# Designing a minibinder against catechol 2,3-dioxygenase

The target is catechol 2,3-dioxygenase from Bradyrhizobium.

Target sequence: MLDDAPLTIGIDRVGLAVRDVALSRDFFCECLGWRTVEENQGYPAAFVSDGGGIVTLWQVEGLANCVPFNHRNNVGLRHLALKVANLGALEALHTRAAAWPGTVIELAPRRSSKGTKMRFMVREPGGTRIEFTCMAPAQ

Starting minibinder: QSPFGQAFGSPPELDAFYEKVKNLSPEEQQEEFQKRASEGWRKARRLGFSAKLADALLKRFLEWFKKKISQ

The two are predicted to dock like this:
């Protein structure tokens, strides 16, 4: 019955190694409006969710010697993309992110190359690259 | 005092902030802006303003800052 269907049914969670779990947690929870869902008592990590997905934030073990996030030269994550409900929400989020300590806007809001989406990108305070995207309004 | 004044400051407080930052490097100005702006947004939320109102006040602060720095 499901022989042609993929054997996986979605992303369970995404783990991010970050420079400062508290700063990244505050970005997700206060800037994006996520909440903490489960905490690992024996390890410096934070689990955060918007109700649809889970991101786990893990403190880099050797901050003085950690390898910086580099979406061009490091094998791994180029970015994590998050859906936003509509353009109004995207613009409000961009305003907050632009004002958030330790956040860098790496791509200003713009229509995607195919024109179907609006998006922007940040480097969040813990050092990872996050994209925000919504459906573009009809022209 | 207006909701904007309560969260982000009265005109004299805004003038003082501008004087503090006007001669800083662009990088330092961005850091001071982010510190002040996030403090204002958080204060608006603690004062009980809705997220929608807090966001609108933040946008107003951003527009004010951009005009001041571009002078």
């Amino acid at each position: 019955m499901l022989d042609d269907a993929p054997l996986t049914i979605g992303i369970d969670r995404v783990g991010l190694a970050v420079r400062d779990v508290a700063l990244s947690r505050d970005f997700f929870c206060e800037c994006l409006g996520w909440r903490t869902v489960e905490e690992n008592q024996g390890y410096p990590a934070a689990f955060v969710s918007d109700g649809g997905g889970i991101v786990t934030l893990w403190q880099v073990e050797g901050l003085a010697n950690c390898v910086p996030f580099n979406h061009r030269n490091n094998v791994g994550l180029r970015h994590l993309a998050l859906k936003v409900a509509n353009l109004g929400a995207l613009e409000a989020l961009h305003t907050r992110a632009a004002a958030w300590p330790g956040t860098v806007i790496e791509l200003a809001p713009r229509r995607s190359s195919k024109g179907t989406k609006m998006r922007f990108m940040v480097r969040e305070p813990g050092g990872t690259r996050i994209e925000f995207t919504c459906m573009a309004p009809a022209q | 005092q207006s909701p904007f004044g309560q969260a982000f400051g009265s005109p004299p407080e805004l003038d003082a902030f501008y004087e503090k930052v006007k001669n800083l490097s662009p990088e330092e100005q961005q850091e001071e802006f982010q510190k002040r702006a996030s403090e204002g947004w958080r204060k608006a939320r603690r004062l009980g303003f809705s997220a929608k109102l807090a966001d609108a006040l933040l946008k107003r602060f951003l527009e004010w800052f951009k005009k001041k720095i571009s002078q």

All structures and binding outcomes here are computed predictions, with no affinity measurements behind them.

## Helix 3 and the target's E30 and W100

The first mutant, F33R/A37I/R42T, is predicted to weaken binding greatly relative to the starting design, our reference. In the reference, binder F33 rests against target A99, A37 grazes the same alanine, and R42 forms a salt bridge with target E30 while lying against W100. The mutant cannot be placed reliably. Lost charge pairing and crowding near A99 are both plausible causes.

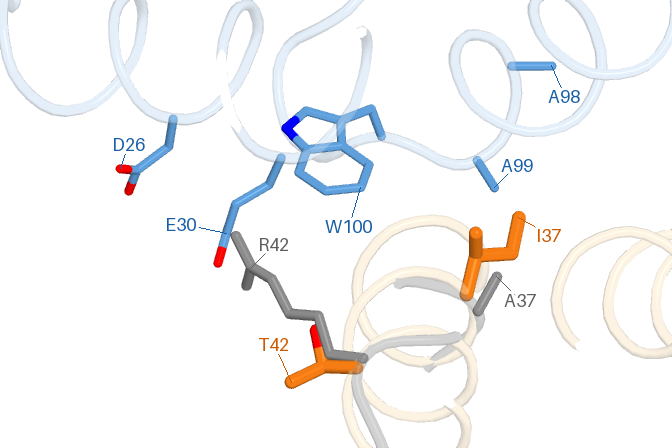
R42T and A37I near target E30, A99 and W100, overlaid on the reference pose, with old side chains gray, new ones orange and target residues blue. Dashes in these pictures mark polar contacts in a single prediction; the text counts only contacts that most of the models share.

With Q34E/R42G/K59N, predicted affinity decreases sharply, and no dependable pose emerges. Binder Q34 normally hydrogen-bonds to the backbone of target A98, W100, G102 and T103. Glutamate has a similar shape but cannot donate hydrogen bonds to carbonyls. The mutant also loses the R42 salt bridge and alters K59, which skims target T95, so the blame cannot be assigned.

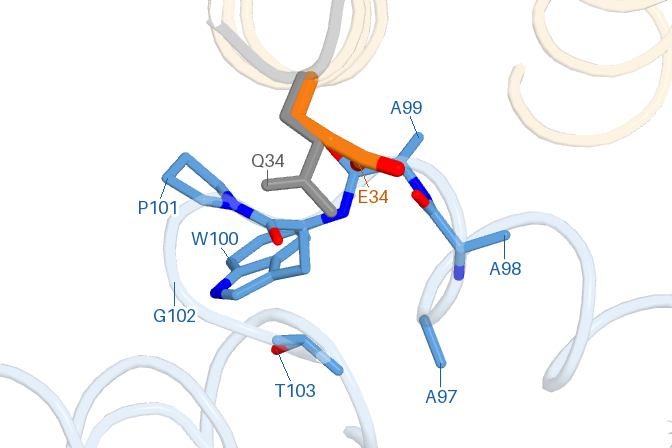
Q34E overlaid on the reference pose beside target residues A97 to T103.

R42S alone is disfavored by the calculation and leaves the pose uncertain. Serine is too short to cover target W100 and has no charge to offer E30, which suggests that arginine's reach and charge are useful here.

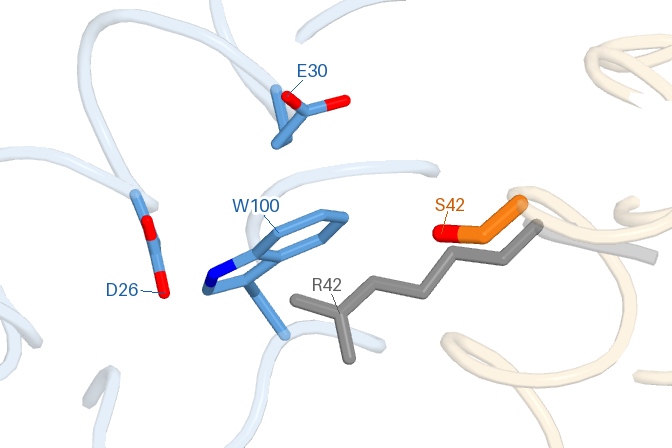
R42S with target D26, E30 and W100.

## Target R96 and the neighboring loop

D55A is expected to reduce affinity greatly. D55, on binder helix 4, lies against target R96 and forms a salt bridge with it. Alanine removes the carboxylate, and the complex no longer has a well-defined arrangement. This charge pair appears to be an anchor.

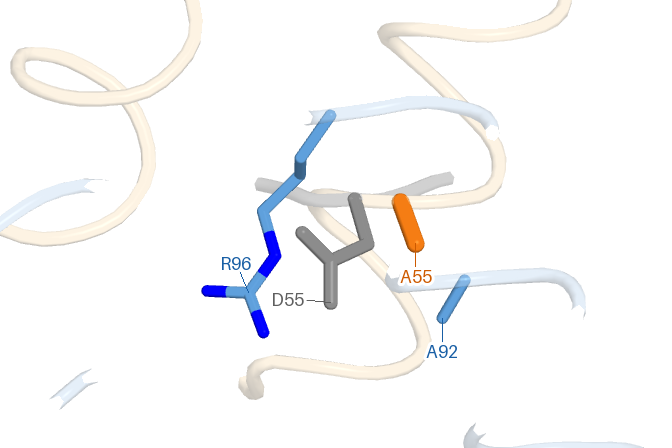
D55A with target A92 and R96.

For P11K/Q34K/S38A, the modelled interaction gets weaker, with no trustworthy pose. Binder P11 has no consistent target contact, whereas S38 sits against target P101 and Q34 holds the backbone around it. Lysine can donate hydrogen bonds but probably cannot reproduce the geometry of an amide, though the other two mutations may also contribute.

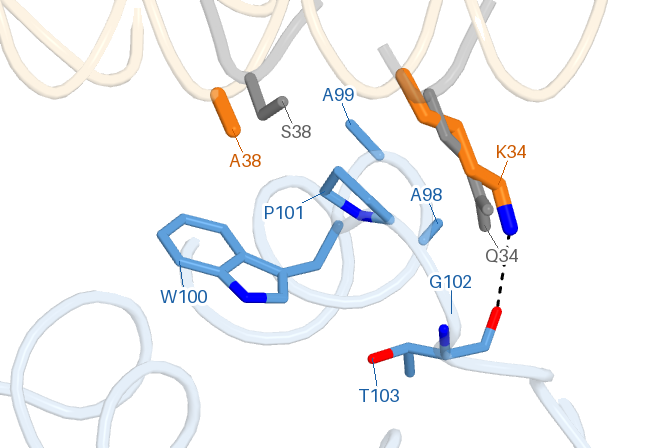
Q34K and S38A beside target residues A98 to T103.

D55E is strongly disfavored by the calculation. Glutamate keeps the negative charge that pairs with target R96, yet the binder finds no reliable placement. Taken with D55A, this suggests that the site needs a carboxylate at the right distance, and that one extra methylene is too much.

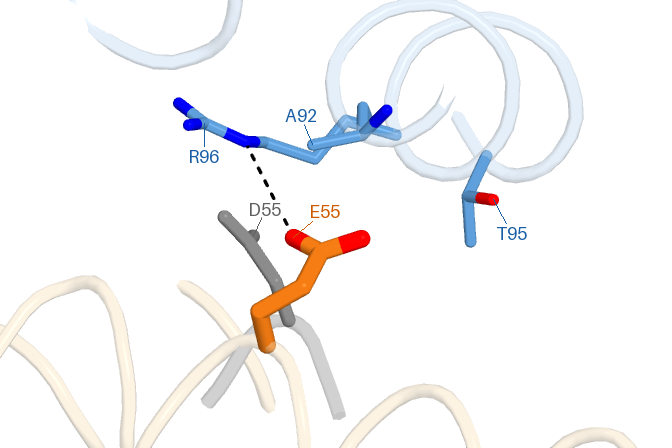
D55E with target A92, T95 and R96.

Q34I/S38F is predicted to weaken binding substantially, again without a credible pose. Isoleucine cannot make the side-chain hydrogen bonds of binder Q34, and phenylalanine puts a large ring where a small serine meets target P101. Either could account for the result.

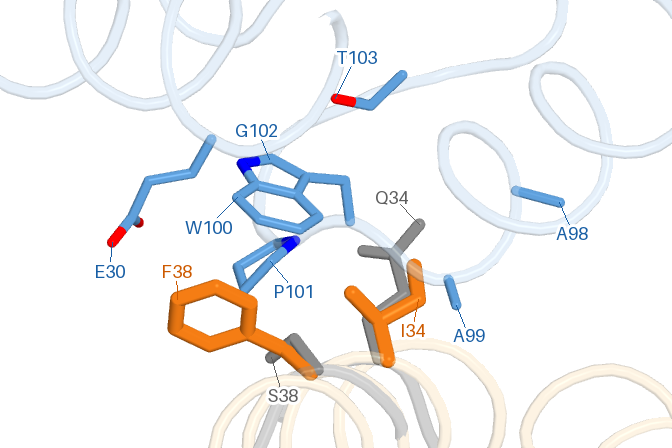
Q34I and S38F overlaid on the reference pose, with target E30 and A98 to T103.

## The target helix from T95 to A99

With L62Q, predicted affinity increases. Binder L62 has no persistent contact with the target, while glutamine lightly brushes T95 and A98. A polar side chain may suit this edge better than leucine, but such faint contacts explain little. L62Q is carried forward in the new reference.

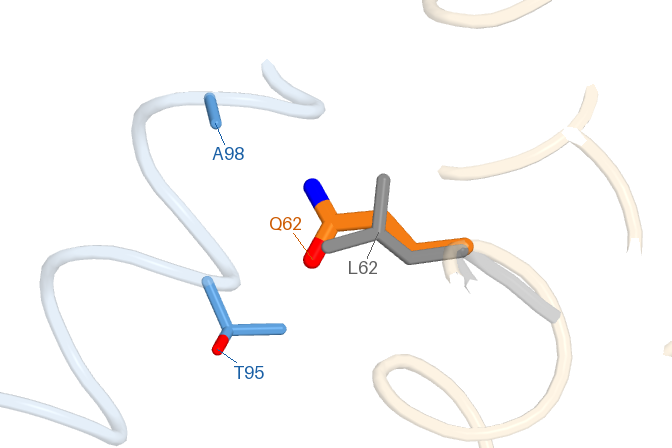
L62Q with target T95 and A98.

The modelled interaction gets much weaker in W41Y/R42Y/Q62K, whose pose is unresolved. In the reference, binder W41 lies against target R96 and W100. Tyrosine keeps a ring there but adds a hydroxyl, R42Y gives up the charge that pairs with target E30, and Q62K adds a charge near T95. Their separate effects are unknown.

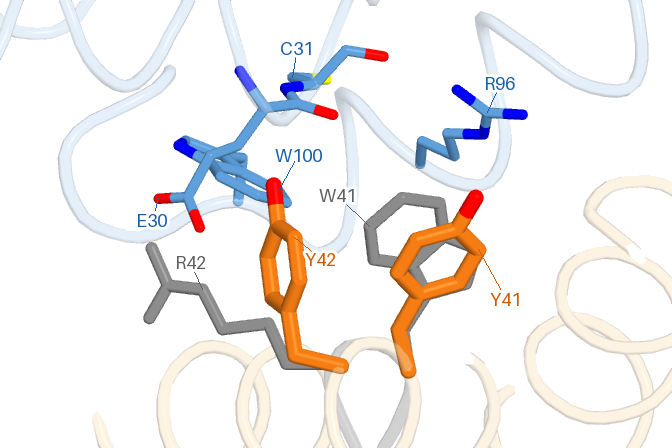
R42Y and W41Y overlaid on the reference pose, with target E30, C31, R96 and W100.

A37M is expected to reduce affinity sharply. Binder A37 only just reaches target A99, which might suggest room to grow, but methionine leaves no convincing pose. The likely reading is that a small residue lets helix 3 approach the target closely.

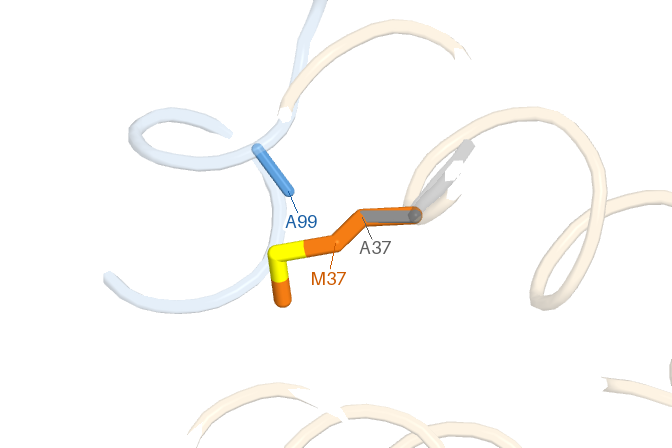
A37M with target A99.

L58M is predicted to weaken binding. Methionine meets the same target residues as leucine: T95, R96 and A99. Elsewhere, binder K59 settles against T95, while R42 loses contact with W100. Branched leucine may fit this surface better than flexible methionine, although the contacts do not settle the matter.

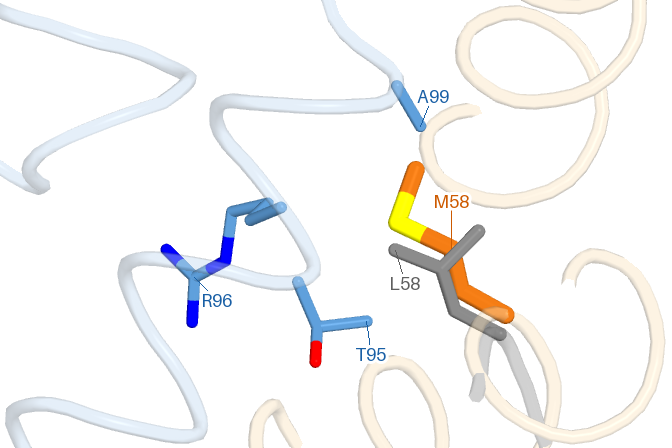
L58M with target T95, R96 and A99.

## The aromatic positions and their surroundings

W41F/Q62A leaves predicted affinity essentially unchanged, so the reference stays. Binder F41 keeps the contact with target R96 but not with W100, and A62 loses the light touch on T95 and A98. Binder R42 gains close contact with target E30, while D55 lies less snugly against R96. The pair is tolerated, though opposing effects could be cancelling.

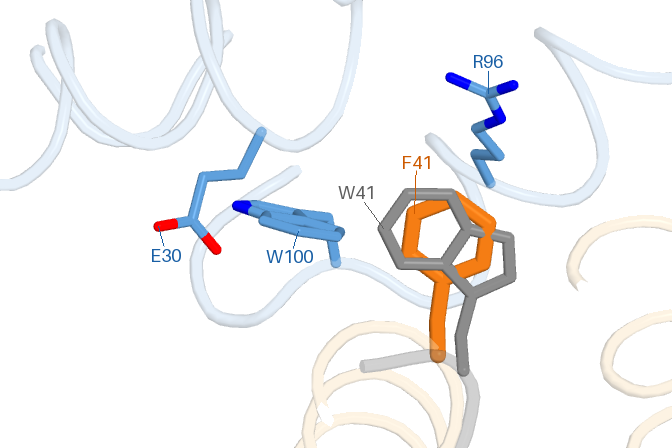
W41F with target E30, R96 and W100.

With W41Q, predicted affinity decreases steeply and the binder's position becomes uncertain. Glutamine lacks the broad, flat face that tryptophan presents to target R96 and W100. Since the phenylalanine mutant holds its pose, a ring seems to matter more here than tryptophan's polar NH.

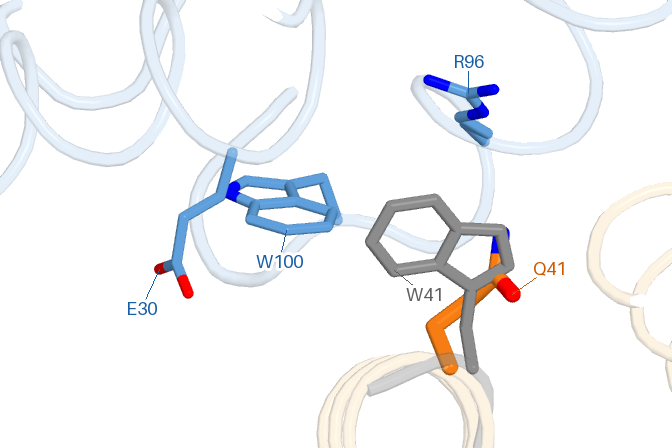
W41Q overlaid on the reference pose, with target E30, R96 and W100.

F33W is disfavored by the calculation. The larger binder ring keeps the contact with target A99 and extends to A98, so added contact does not guarantee a better design. The indole may fit awkwardly against these alanines, but the contacts show no clear cause.

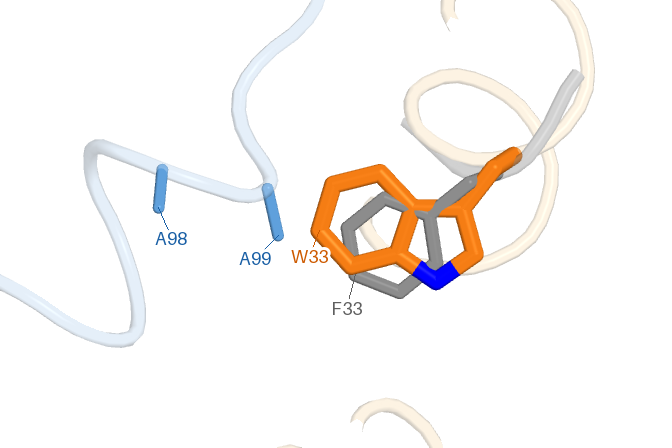
F33W with target A98 and A99.

F33Y/W41F is expected to enhance affinity. Binder Y33 rests on target A99 as phenylalanine does, and this time F41 reaches both R96 and W100. As in W41F/Q62A, R42 draws against target E30 and D55 loses some close contact with R96. Neither mutation is tested alone, so the credit belongs to the pair, and both enter the reference.

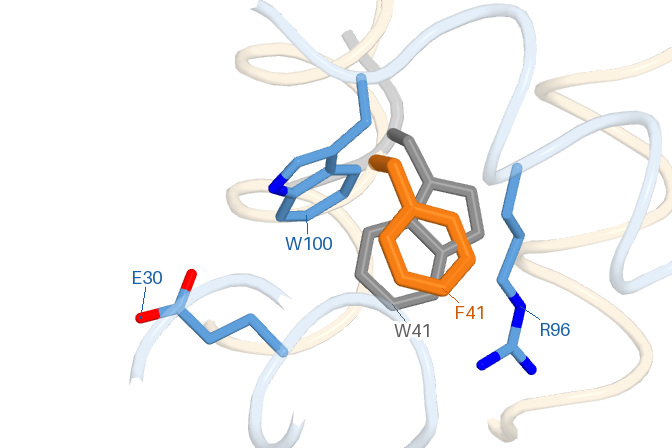
W41F with target E30, R96 and W100.

For R36Y/A51T/Q62A, the modelled interaction gets stronger. Binder position 36 has no lasting target contact as either arginine or tyrosine, T51 grazes target R96 just as alanine does, and A62 gives up the faint contacts with T95 and A98. These contacts do not explain the gain, which may arise within the binder itself. All three mutations are kept.

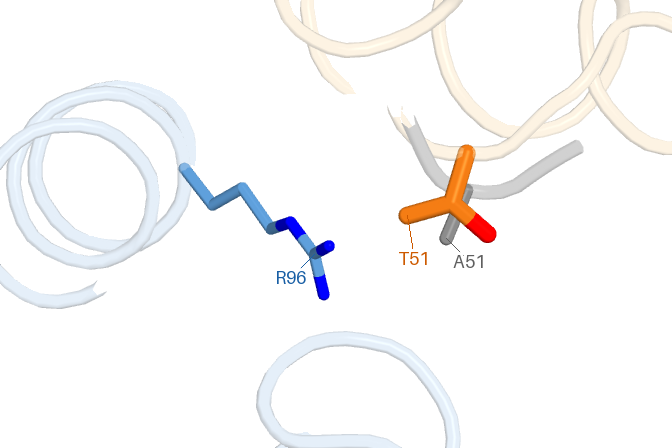
A51T with target R96.

## What the target wants from a binder

The best design carries F33Y/R36Y/W41F/A51T/L62A and is predicted to bind much more strongly than the starting design, with a confidently modelled interface.

Final sequence: QSPFGQAFGSPPELDAFYEKVKNLSPEEQQEEYQKYASEGFRKARRLGFSTKLADALLKRFAEWFKKKISQ

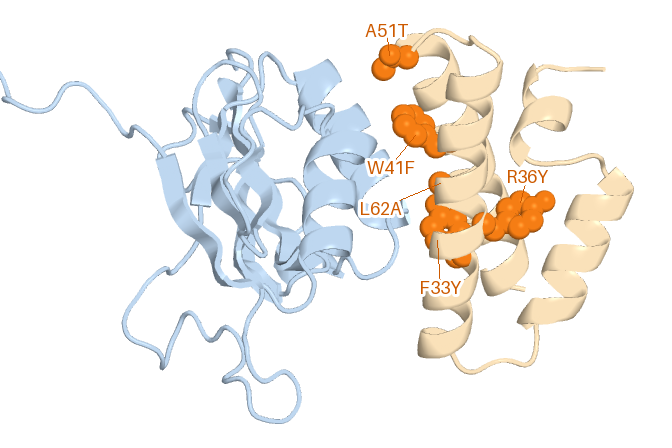
The final complex, with the target pale blue, the binder pale orange and side chains that differ from the start as orange spheres.

The predictions favor keeping three polar anchors on the binder. Q34 hydrogen-bonds to the target backbone at A98, W100, G102 and T103, with binder Q30 adding a bond to A98. Every mutant that replaces Q34 is disfavored, though each carries other mutations. D55 pairs with target R96 and lies against A92, and neither alanine nor glutamate substitutes for it. R42 spans target W100 and E30, and in the final model its salt bridge is with D26.

Around these anchors, the calculation favors side chains of well-matched size: phenylalanine or tryptophan at binder position 41 against target R96 and W100, a single aromatic ring at 33 over A99, and leucine at 58 against T95, R96 and A99. Alanine suits position 37, and serine at 38 fits beside target W100 and P101, although it is never varied alone. Peripheral position 62 accepts glutamine or alanine.

The predictions argue against removing or lengthening the acid at 55, shortening R42, replacing the ring at 41 with glutamine, and adding bulk near target A99, whether as methionine at binder position 37 or tryptophan at 33.